The target is small ribosomal subunit protein uS8 from Mesorhizobium japonicum: MSLSDPLGDMLTRIRNAYGRKKSSVSTPASRLRTRVLDVLKAEGYIRDYSQTDFDNGKSEIEIELKYFDGAPVVREIARVSKPGRRVYVSAKSIPHVANGLGIAILSTPKGVMADHEAREQNVGGEILCQIF

The starting binder is an antibody Fv with heavy and light variable domains: VH: QVQLVQSGAEVKKPGASVKVSCKAFGYTGYLSVAHWVRQAPGQGLEWVGWILPSDGITNYAQKFQGRVTMTRDTSISTAYMELSRLRSDDTAVYYCARNPGEPGLLLVLWYWGQGTMVTVSS VL: DIQMTQSPSSVSASVGDRVTIACRASQSIDKLLNWYQQRPGKAPQLLIYAASTLKSGVPSRFSGSGSGTDFTLTINSLQPEDFATYYCQQDYSLSPTFGGGTKLEIK

Co-folded model of the target and the binder:
């Protein structure tokens, strides 16, 4: 076993890579990671990602980081719900991140989605992370 | 090409209200924040507040709390700033400004309107 | 609120000179500082964001540096069009604030 919080590890790698002005960063592949990355891409926080499957059964994701005119498009990225302390909210209690300027990513019965989408669909769930 | 066009100059008496508009053309950014900044004659720039047009969420400078109301009409891509209980020291040029449409740059004042002069005199 | 202090409040210089304008924040703002130019009678225009990133189309004689609390705008080899007022602005907090401005005048 290599990680107690695989999603948290990915988010930390992304944060550190932006701090070092990297063009990309890699992480082990998983379904939860790809679902979170889909939201990050759709909301404009990363440019793209791709997965490579290796002969040894391992898979890795390369995340293409996004900059606008040389500045990173992410100011903060933080894990919210963690192994050992999960955070759940109802549809009516989904918090706003940075007074609405950021997003939260939720795991809901209807899929992994941004907070504004979860409010629109009237679903609650587990708050995975926040981005601003 | 993005362009912000503001309503025309206003002359008001103390105690009145003024509502300034700012229409955006050519702006296609997903995350759009409308900022208002004022400048009294011969003075510096002063941030008044911002509105997130998608949700109507606002954030005002403490100095203007209780006197400023920011609204929008997304159907015509227009943001509004209303300042009430005007006094002579509210005489200023009021600018709207907007971000470049990228999530990490929402508080960078990338595009600016031409300004609206508001004169408060008895 | 985060206070932004600019110095000097004005500076006289000649075409071709090098000018440095300082901006200090009342607390650390990382690199979240922007610079604007305002010519007389005109709206401000963004020059630099994220402390050191030039907006596209801004001449390379402009540069920005700094992190934390202390920031500078440098203009190398001043041109006639550079005589204007310059403002710094933090965007670290959700309530941006401006410095008091620095007026750059012809000597």
């Amino acid at each position: 076993m290599s990680l107690s919080d695989p999603l948290g590890d990915m988010l930390t790698r992304i944060r550190n890579a932006y701090g070092r002005k990297k063009s990309s960063v890699s992480t082990p592949a998983s379904r939860l990671r790809t679902r979170v990355l889909d939201v990050l891409k759709a909301e404009g926080y990363i440019r793209d990602y791709s997965q490579t499957d290796f002969d040894n059964g391992k898979s890795e994701i390369e995340i293409e980081l996004k900059y606008f005119d040389g500045a990173p498009v992410v100011r903060e990225i933080a894990r919210v719900s963690k192994p050992g302390r999960r955070v759940y909210v109802s549809a009516k209690s989904i918090p706003h991140v940075a007074n609405g300027l950021g997003i939260a990513i939720l795991s809901t019965p209807k899929g992994v989605m941004a907070d504004h989408e979860a409010r629109e669909q009237n679903v609650g769930g587990e708050i995975l992370c926040q981005i601003f | 090409q993005v362009q912000l066009v503001q309503s025309g100059a206003e002359v008001k008496k103390p105690g009145a209200s003024v509502k300034v508009s700012c229409k955006a053309f050519g702006y296609t950014g997903y995350l759009s924040v409308a900022h208002w900044v004022r400048q009294a004659p011969g003075q510096g720039l002063e941030w008044v507040g911002w509105i997130l047009p998608s949700d109507g969420i606002t954030n005002y400078a403490q100095k203007f709390q209780g006197r400023v109301t920011m609204t929008r009409d997304t159907s015509i891509s227009t943001a509004y700033m209303e300042l009430s209980r005007l006094r002579s020291d509210d005489t200023a040029v009021y600018y709207c400004a907007r971000n470049p449409g990228e999530p990490g740059l929402l508080l960078v004042l990338w595009y600016w309107g031409q300004g609206t002069m508001v004169t408060v005199s008895s | 609120d985060i206070q932004m202090t600019q110095s000097p409040s004005s500076v006289s210089a000649s075409v071709g000179d090098r000018v440095t304008i300082a901006c200090r924040a009342s607390q650390s703002i990382d690199k979240l500082l922007n610079w604007y130019q305002q010519r007389p009678g005109k709206a401000p225009q963004l020059l630099i964001y994220a402390a050191s990133t030039l907006k596209s189309g801004v001449p390379s004689r402009f540069s920005g540096s700094g992190s934390g609390t202390d920031f500078t705008l440098t203009i190398n080899s001043l041109q006639p069009e550079d005589f204007a007022t310059y403002y710094c602005q933090q965007d670290y907090s959700l309530s941006p604030t401006f410095g008091g401005g620095t007026k750059l005048e012809i000597k």

Residues are numbered sequentially along each chain, not by an antibody scheme. Binder residues are labelled heavy or light. Every structure and outcome here is computed, and nothing is measured.

The site consists mostly of target loops. Heavy CDR3 lies against target Gly44, Tyr45 and the stretch from Lys66 to Val73, with several side chains around Phe68. The light chain meets target Asp69, Ala71 and Arg75. Another target loop, from His96 to Leu101, touches heavy CDR2, heavy CDR3 and light CDR3. The starting design is the first running best.

## Mutant 1

With heavy Gly104→Tyr and light Lys31→Asp, the modelled interface deteriorates sharply. In the running best, heavy Gly104 makes a backbone-to-backbone hydrogen bond with target Val73, while light Lys31 has no consistent contact. The mutant cannot be placed reliably, so its contacts are unknown. A ring may not fit where the backbones approach so closely, though neither change is tested alone.

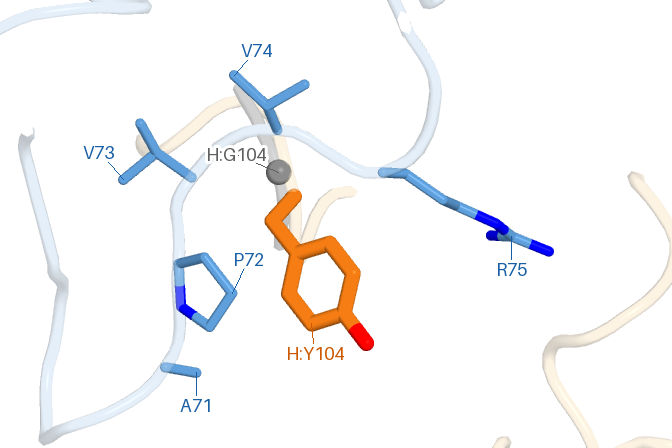
Heavy Gly104→Tyr beside target Ala71 to Arg75, with the old residue in gray, the new side chain in orange and target residues in blue. Dashes in these pictures mark polar contacts in a single prediction; the text counts only contacts that most of the models share.

## Mutant 2

Heavy Glu102→Leu and heavy Gly104→Trp bring a large deterioration of the modelled interface. Leucine cannot form the salt bridge that heavy Glu102 makes with target Lys66, and tryptophan adds bulk at the backbone bond to target Val73. Either could be responsible, and there is no dependable pose to inspect.

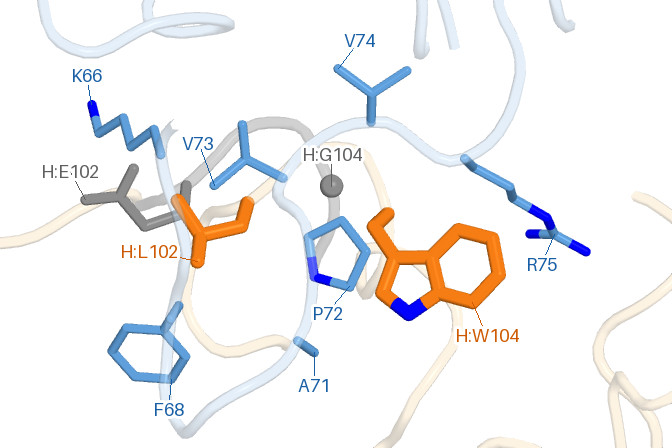
Heavy Gly104→Trp and Glu102→Leu with target Lys66, Phe68 and Ala71 to Arg75.

## Mutant 3

This mutant pairs heavy Pro103→Phe with light Ser56→Lys, and the modelled interface deteriorates severely. Heavy Pro103 originally rests against target Gly44, Tyr45 and Val73, and light Ser56 hydrogen-bonds to target Asp69. Losing proline may loosen the loop, and lysine is a much longer hydrogen-bond donor than serine. The mutant's placement is too uncertain to check either idea.

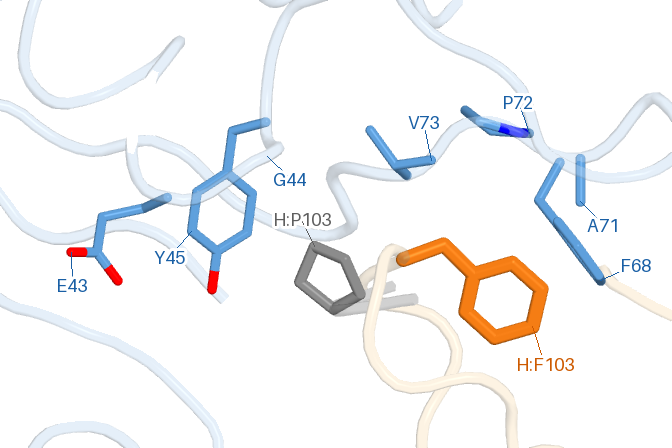
Heavy Pro103→Phe near target Gly44, Tyr45, Phe68 and Val73.

## Mutant 4

After heavy Gly104→Leu and light Leu94→Ser, the modelled interface deteriorates greatly, with no trustworthy pose. Light Leu94 lies against target Ala98, Asn99 and Phe132 in the running best, and serine offers that patch little nonpolar surface. Leucine at heavy 104 may also crowd the approach to target Val73, as suspected for the aromatic residues.

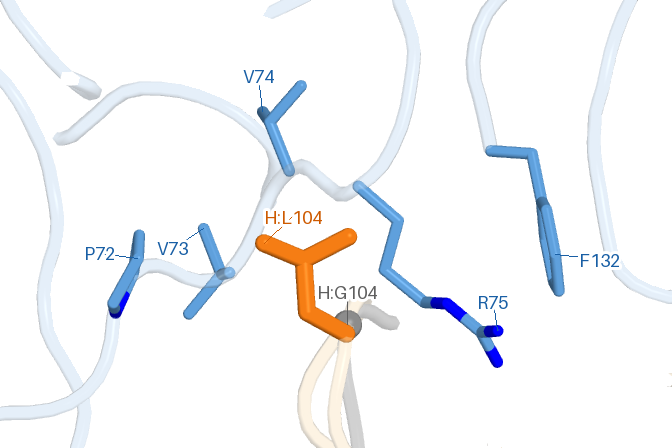
Heavy Gly104→Leu, laid onto the earlier design's pose, with target Pro72 to Arg75 and Phe132.

## Mutant 5

The changes are heavy Ile57→Leu and heavy Leu107→Arg, and the modelled interface deteriorates by a wide margin. Heavy Ile57 previously touches target His96 and Asn99, while heavy Leu107 meets target Leu101. Putting a charge into that leucine pairing is a plausible cause, but the complex is too poorly defined to separate it from the altered branching at heavy 57.

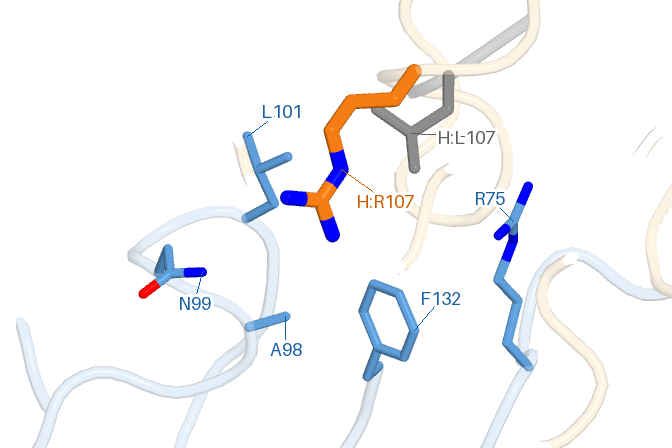
Heavy Leu107→Arg among target Arg75, Ala98, Asn99, Leu101 and Phe132.

## Mutant 6

Combining heavy Ile57→Thr with heavy Pro103→Ile makes the modelled interface deteriorate steeply, and the new contacts cannot be assigned. Threonine offers less hydrocarbon to target His96 and Asn99. Isoleucine keeps heavy 103 nonpolar, as phenylalanine does, so proline's compact shape and backbone restraint may be what suits target Gly44 and Tyr45. Both replacements come with a second change, however.

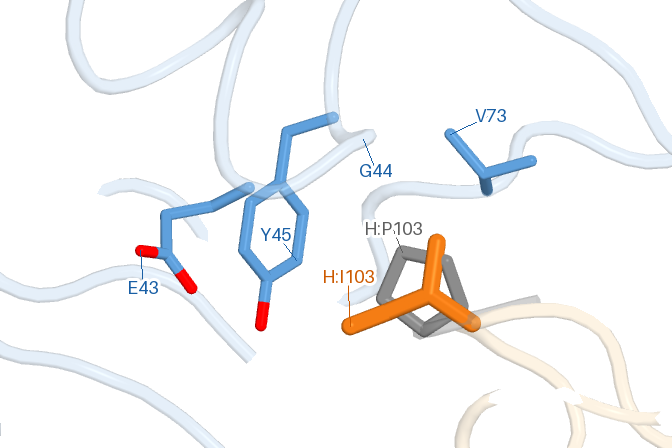
Heavy Pro103→Ile facing target Glu43, Gly44, Tyr45 and Val73.

## Mutant 7

Heavy Leu52→Tyr comes with heavy Gly104→Ile, and the modelled interface deteriorates drastically. Heavy Leu52 sits on target Gly100 in the running best, and without a credible pose the fit of tyrosine is unknown. Tyr, Trp, Leu and Ile at heavy 104 all accompany the same collapse despite different partner changes, which suggests there is no room for bulk beside target Val73.

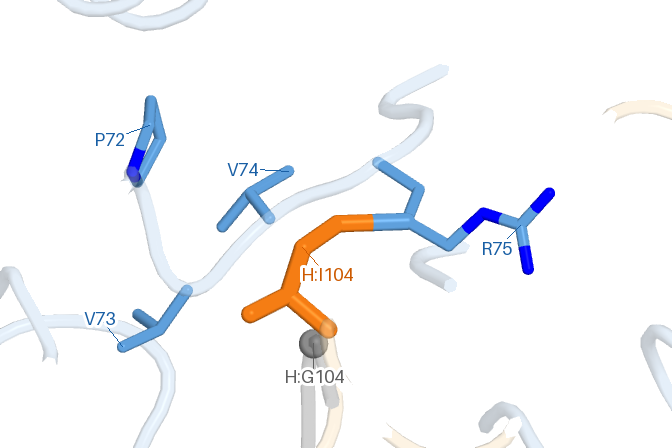
Heavy Gly104→Ile alongside target Pro72 to Arg75.

## Mutant 8

With heavy Glu102→Val and light Leu94→Asp, the modelled interface deteriorates. Heavy Val102 keeps contact with target Phe68 and reaches Val73, but the salt bridge to target Lys66 is gone. Light Asp94 hydrogen-bonds to target Asn99 in place of leucine's packing on Ala98, Asn99 and Phe132.

Elsewhere, heavy Trp110 gains target Asp69 and light Leu32 gains target Arg75, while heavy Ile57 leaves target His96. The gains apparently do not repay the lost charge pair and nonpolar cover.

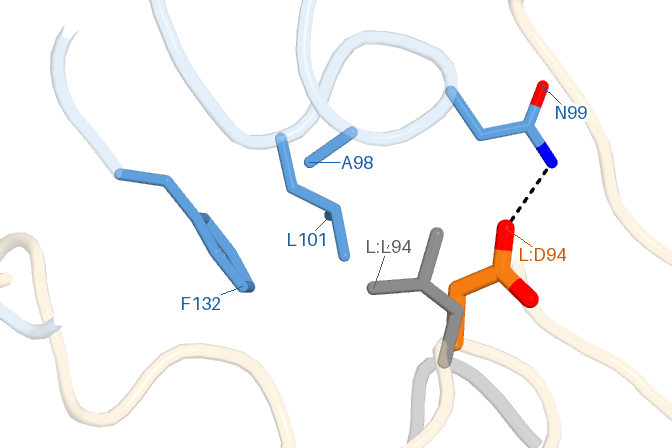
Light Leu94→Asp with target Ala98, Asn99, Leu101 and Phe132.

## Mutant 9

Heavy Leu106→Tyr and light Ala50→Met leave the modelled interface essentially unchanged. Tyrosine takes over leucine's contact with target Leu101, and methionine only grazes target Ala71 from a position that had no regular contact. Heavy Leu52 picks up target Leu101 and heavy Trp110 target Asp69, while heavy Tyr30 loses its hydrogen bond to target His116. Both larger side chains seem tolerated, but neither is kept.

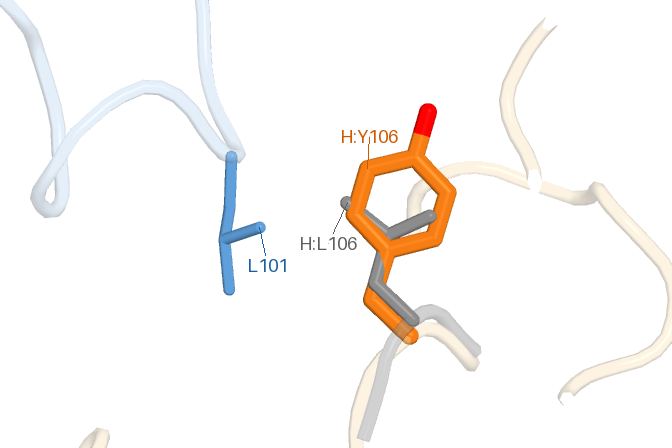
Heavy Leu106→Tyr next to target Leu101.

## Mutant 10

When heavy Pro100→Met joins heavy Glu102→Trp, the modelled interface deteriorates. Both positions still touch target Phe68, but tryptophan merely leans on target Lys66 where glutamate formed a salt bridge. The bond from heavy Tyr30 to target His116 also goes, although mutant 9 loses it at no net cost. Leu, Val and Trp at heavy 102 all appear in poorer mutants, suggesting that the negative charge matters.

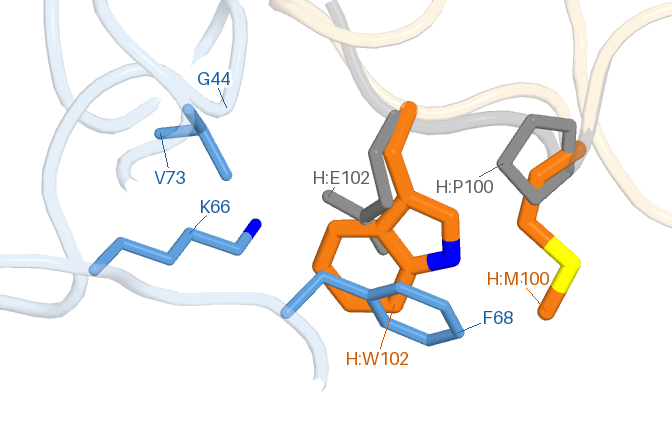
Heavy Glu102→Trp and Pro100→Met with target Gly44, Lys66, Phe68 and Val73.

## Mutant 11

Under heavy Tyr30→Asn and light Leu94→Phe, the modelled interface holds about level. Heavy Asn30 gives up tyrosine's contact with target His116. Light Phe94 retains target Ala98, Asn99 and Phe132 and adds Leu101, while light Leu32 settles against target Arg75. Light 94 seems to accept another large nonpolar residue, though a gain there could be masking a loss at heavy 30. The starting design remains the running best.

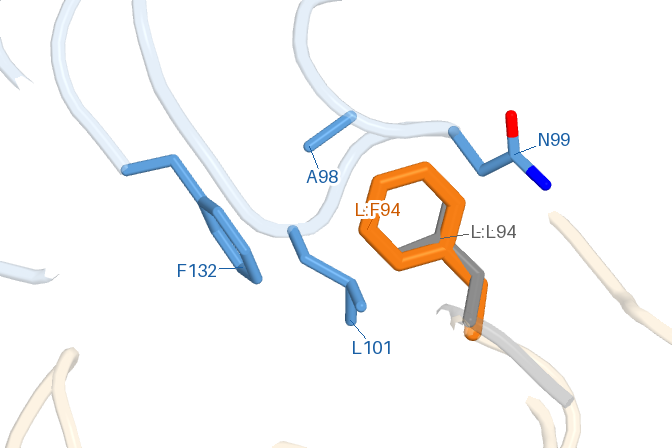
Light Leu94→Phe beside target Ala98, Asn99, Leu101 and Phe132.

## Mutant 12

Heavy Ile57→Trp and light Tyr92→Phe produce a major deterioration of the modelled interface, leaving the pose unresolved. Light Tyr92 bonds to target Arg75 through its backbone, which phenylalanine could in principle do too. Suspicion therefore falls more on the bulky tryptophan beside target His96 and Asn99, though the pair cannot prove it.

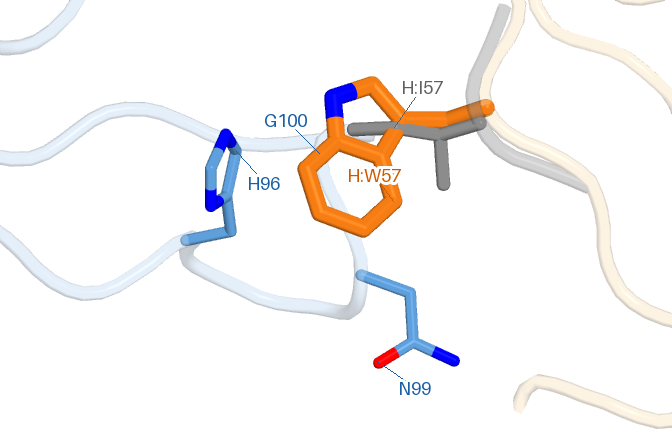
Heavy Ile57→Trp near target His96, Asn99 and Gly100.

## Mutant 13

With light Tyr49→Thr and light Tyr92→Arg, the modelled interface improves. Light Arg92 keeps the backbone hydrogen bond to target Arg75 and adds a salt bridge to target Glu76. In the framework, light Thr49 surrenders tyrosine's hydrogen bonds to target Phe68 and Asp69 and only brushes Ala71.

Heavy Leu52, Glu102 and Leu105 gain contact with target Leu101, Val73 and Ala71, respectively. Heavy Tyr30 loses its bond to target His116, and heavy Ile57 parts from target His96. The new charge pair may help, or the smaller threonine may let the Fv seat differently. Both changes enter the running best.

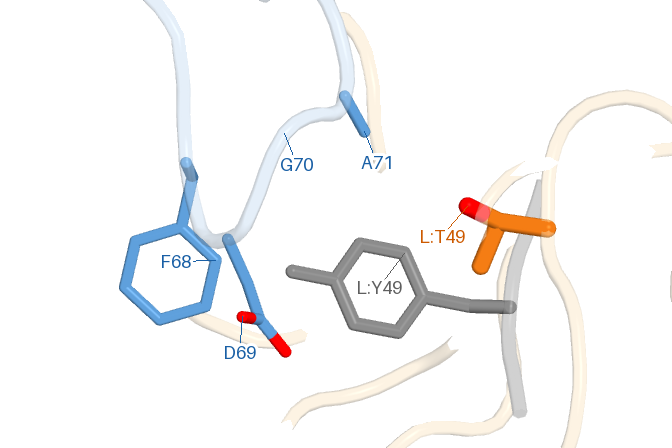
Light Tyr49→Thr by target Phe68, Asp69, Gly70 and Ala71.

## Mutant 14

Heavy Trp50→Tyr and light Leu32→Ile make little difference to the modelled interface. Heavy Tyr50 stays on target Leu101 and replaces packing against target Asn99 with hydrogen bonds to its backbone and side chain. Light Ile32, like leucine, just skims target Arg75. Heavy Ile57 regains target His96, but the salt bridge from light Arg92 to target Glu76 is lost. These shifts may cancel, and neither change is carried forward.

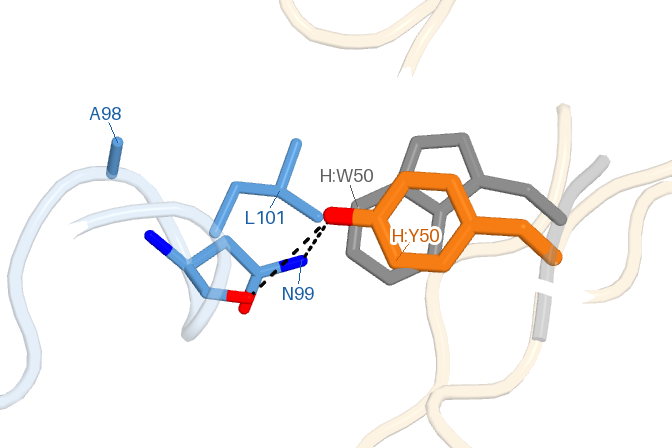
Heavy Trp50→Tyr with target Ala98, Asn99 and Leu101.

## Mutant 15

This mutant carries heavy Tyr30→Arg and light Lys31→Tyr, and its modelled interface improves. Neither old residue has a lasting target contact in the running best. Heavy Arg30 now forms a salt bridge with target Glu43 and hydrogen-bonds to its backbone. Light Tyr31 lightly touches target Pro72, Val74 and Arg75, and light Leu32 closes on Arg75.

Arginine's reach toward an acid could explain the gain, as could removing a positive charge near target Arg75. The running best takes both changes.

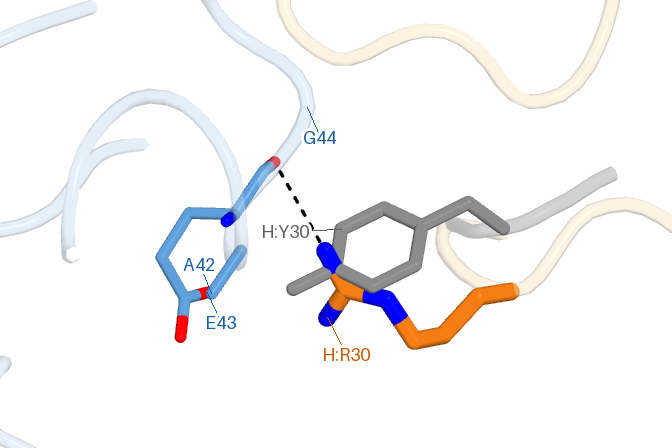
Heavy Tyr30→Arg near target Ala42, Glu43 and Gly44.

## Mutant 16

Heavy Ala34→Ile together with heavy Trp110→Tyr improves the modelled interface. Tryptophan lay against target Phe68 and Asp69, whereas tyrosine keeps the Phe68 contact and hydrogen-bonds to Asp69. A ring bearing a hydroxyl plausibly suits this aromatic and acidic pair. Heavy 34 has no steady contact before or after, so any contribution is probably indirect.

Heavy Arg30 gains target His116 and light Thr53 gains target Asp69. Heavy Glu102 loses target Val73, heavy Leu105 loses target Ala71, and light Ser56 loses a hydrogen bond to target Asp69. Both changes are kept.

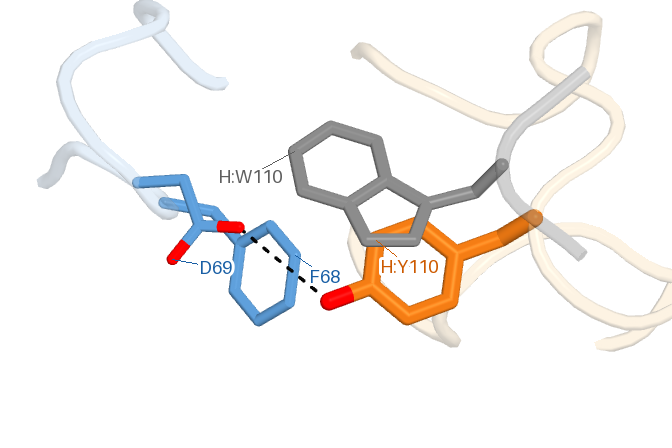
Heavy Trp110→Tyr beside target Phe68 and Asp69.

## The final design

Mutant 16 is the best overall: VH: QVQLVQSGAEVKKPGASVKVSCKAFGYTGRLSVIHWVRQAPGQGLEWVGWILPSDGITNYAQKFQGRVTMTRDTSISTAYMELSRLRSDDTAVYYCARNPGEPGLLLVLYYWGQGTMVTVSS VL: DIQMTQSPSSVSASVGDRVTIACRASQSIDYLLNWYQQRPGKAPQLLITAASTLKSGVPSRFSGSGSGTDFTLTINSLQPEDFATYYCQQDRSLSPTFGGGTKLEIK

It carries heavy Tyr30→Arg, Ala34→Ile and Trp110→Tyr, with light Lys31→Tyr, Tyr49→Thr and Tyr92→Arg. Its modelled interface is greatly improved over the start and is predicted with confidence. In this model, heavy Arg30 rests on target His116 and light Tyr31 on target Pro72. The salt bridges to target Glu43 and Glu76 are not among its steady contacts, so they remain tentative explanations.

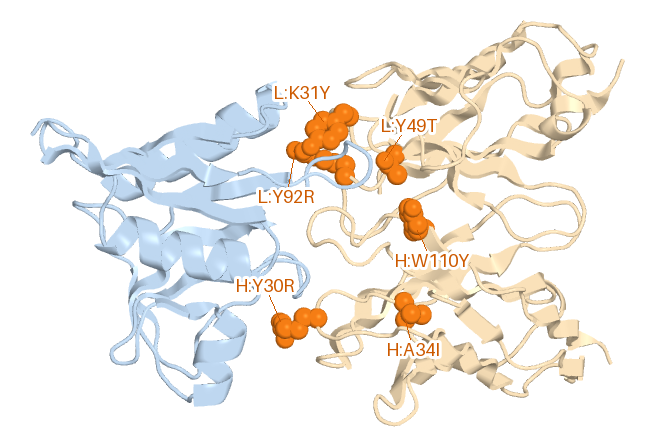
The whole final complex, with the target in pale blue, the binder in pale orange and side chains that differ from the start as orange spheres.

## What this target wants

The predictions favor a heavy CDR3 that keeps Glu102 paired with target Lys66, Pro103 against target Gly44 and Tyr45, and Gly104 bonded to the backbone of target Val73. Heavy Pro100, Leu105 and Tyr110 surround target Phe68, with the tyrosine also bonding to Asp69.

Target Ala98 to Leu101 and Phe132 favor largely nonpolar cover, supplied by heavy Trp50, Leu52, Ile57, Leu106 and Leu107 and light Leu94. Tyrosine at heavy 50 or 106 and phenylalanine at light 94 appear tolerated. Target Arg75 is met by light Leu32 and the backbone of light Asp91. The favored designs also have arginine at heavy 30 and light 92, near target glutamates, with tyrosine at light 31 and threonine at light 49.

The predictions argue most consistently against bulk at heavy 104, followed by losing the acid at heavy 102 or the proline at heavy 103. Replacing heavy Ile57, charging heavy 107 and making light 94 small and polar also look risky. Every change is tested in a pair, so each single-position preference is an inference.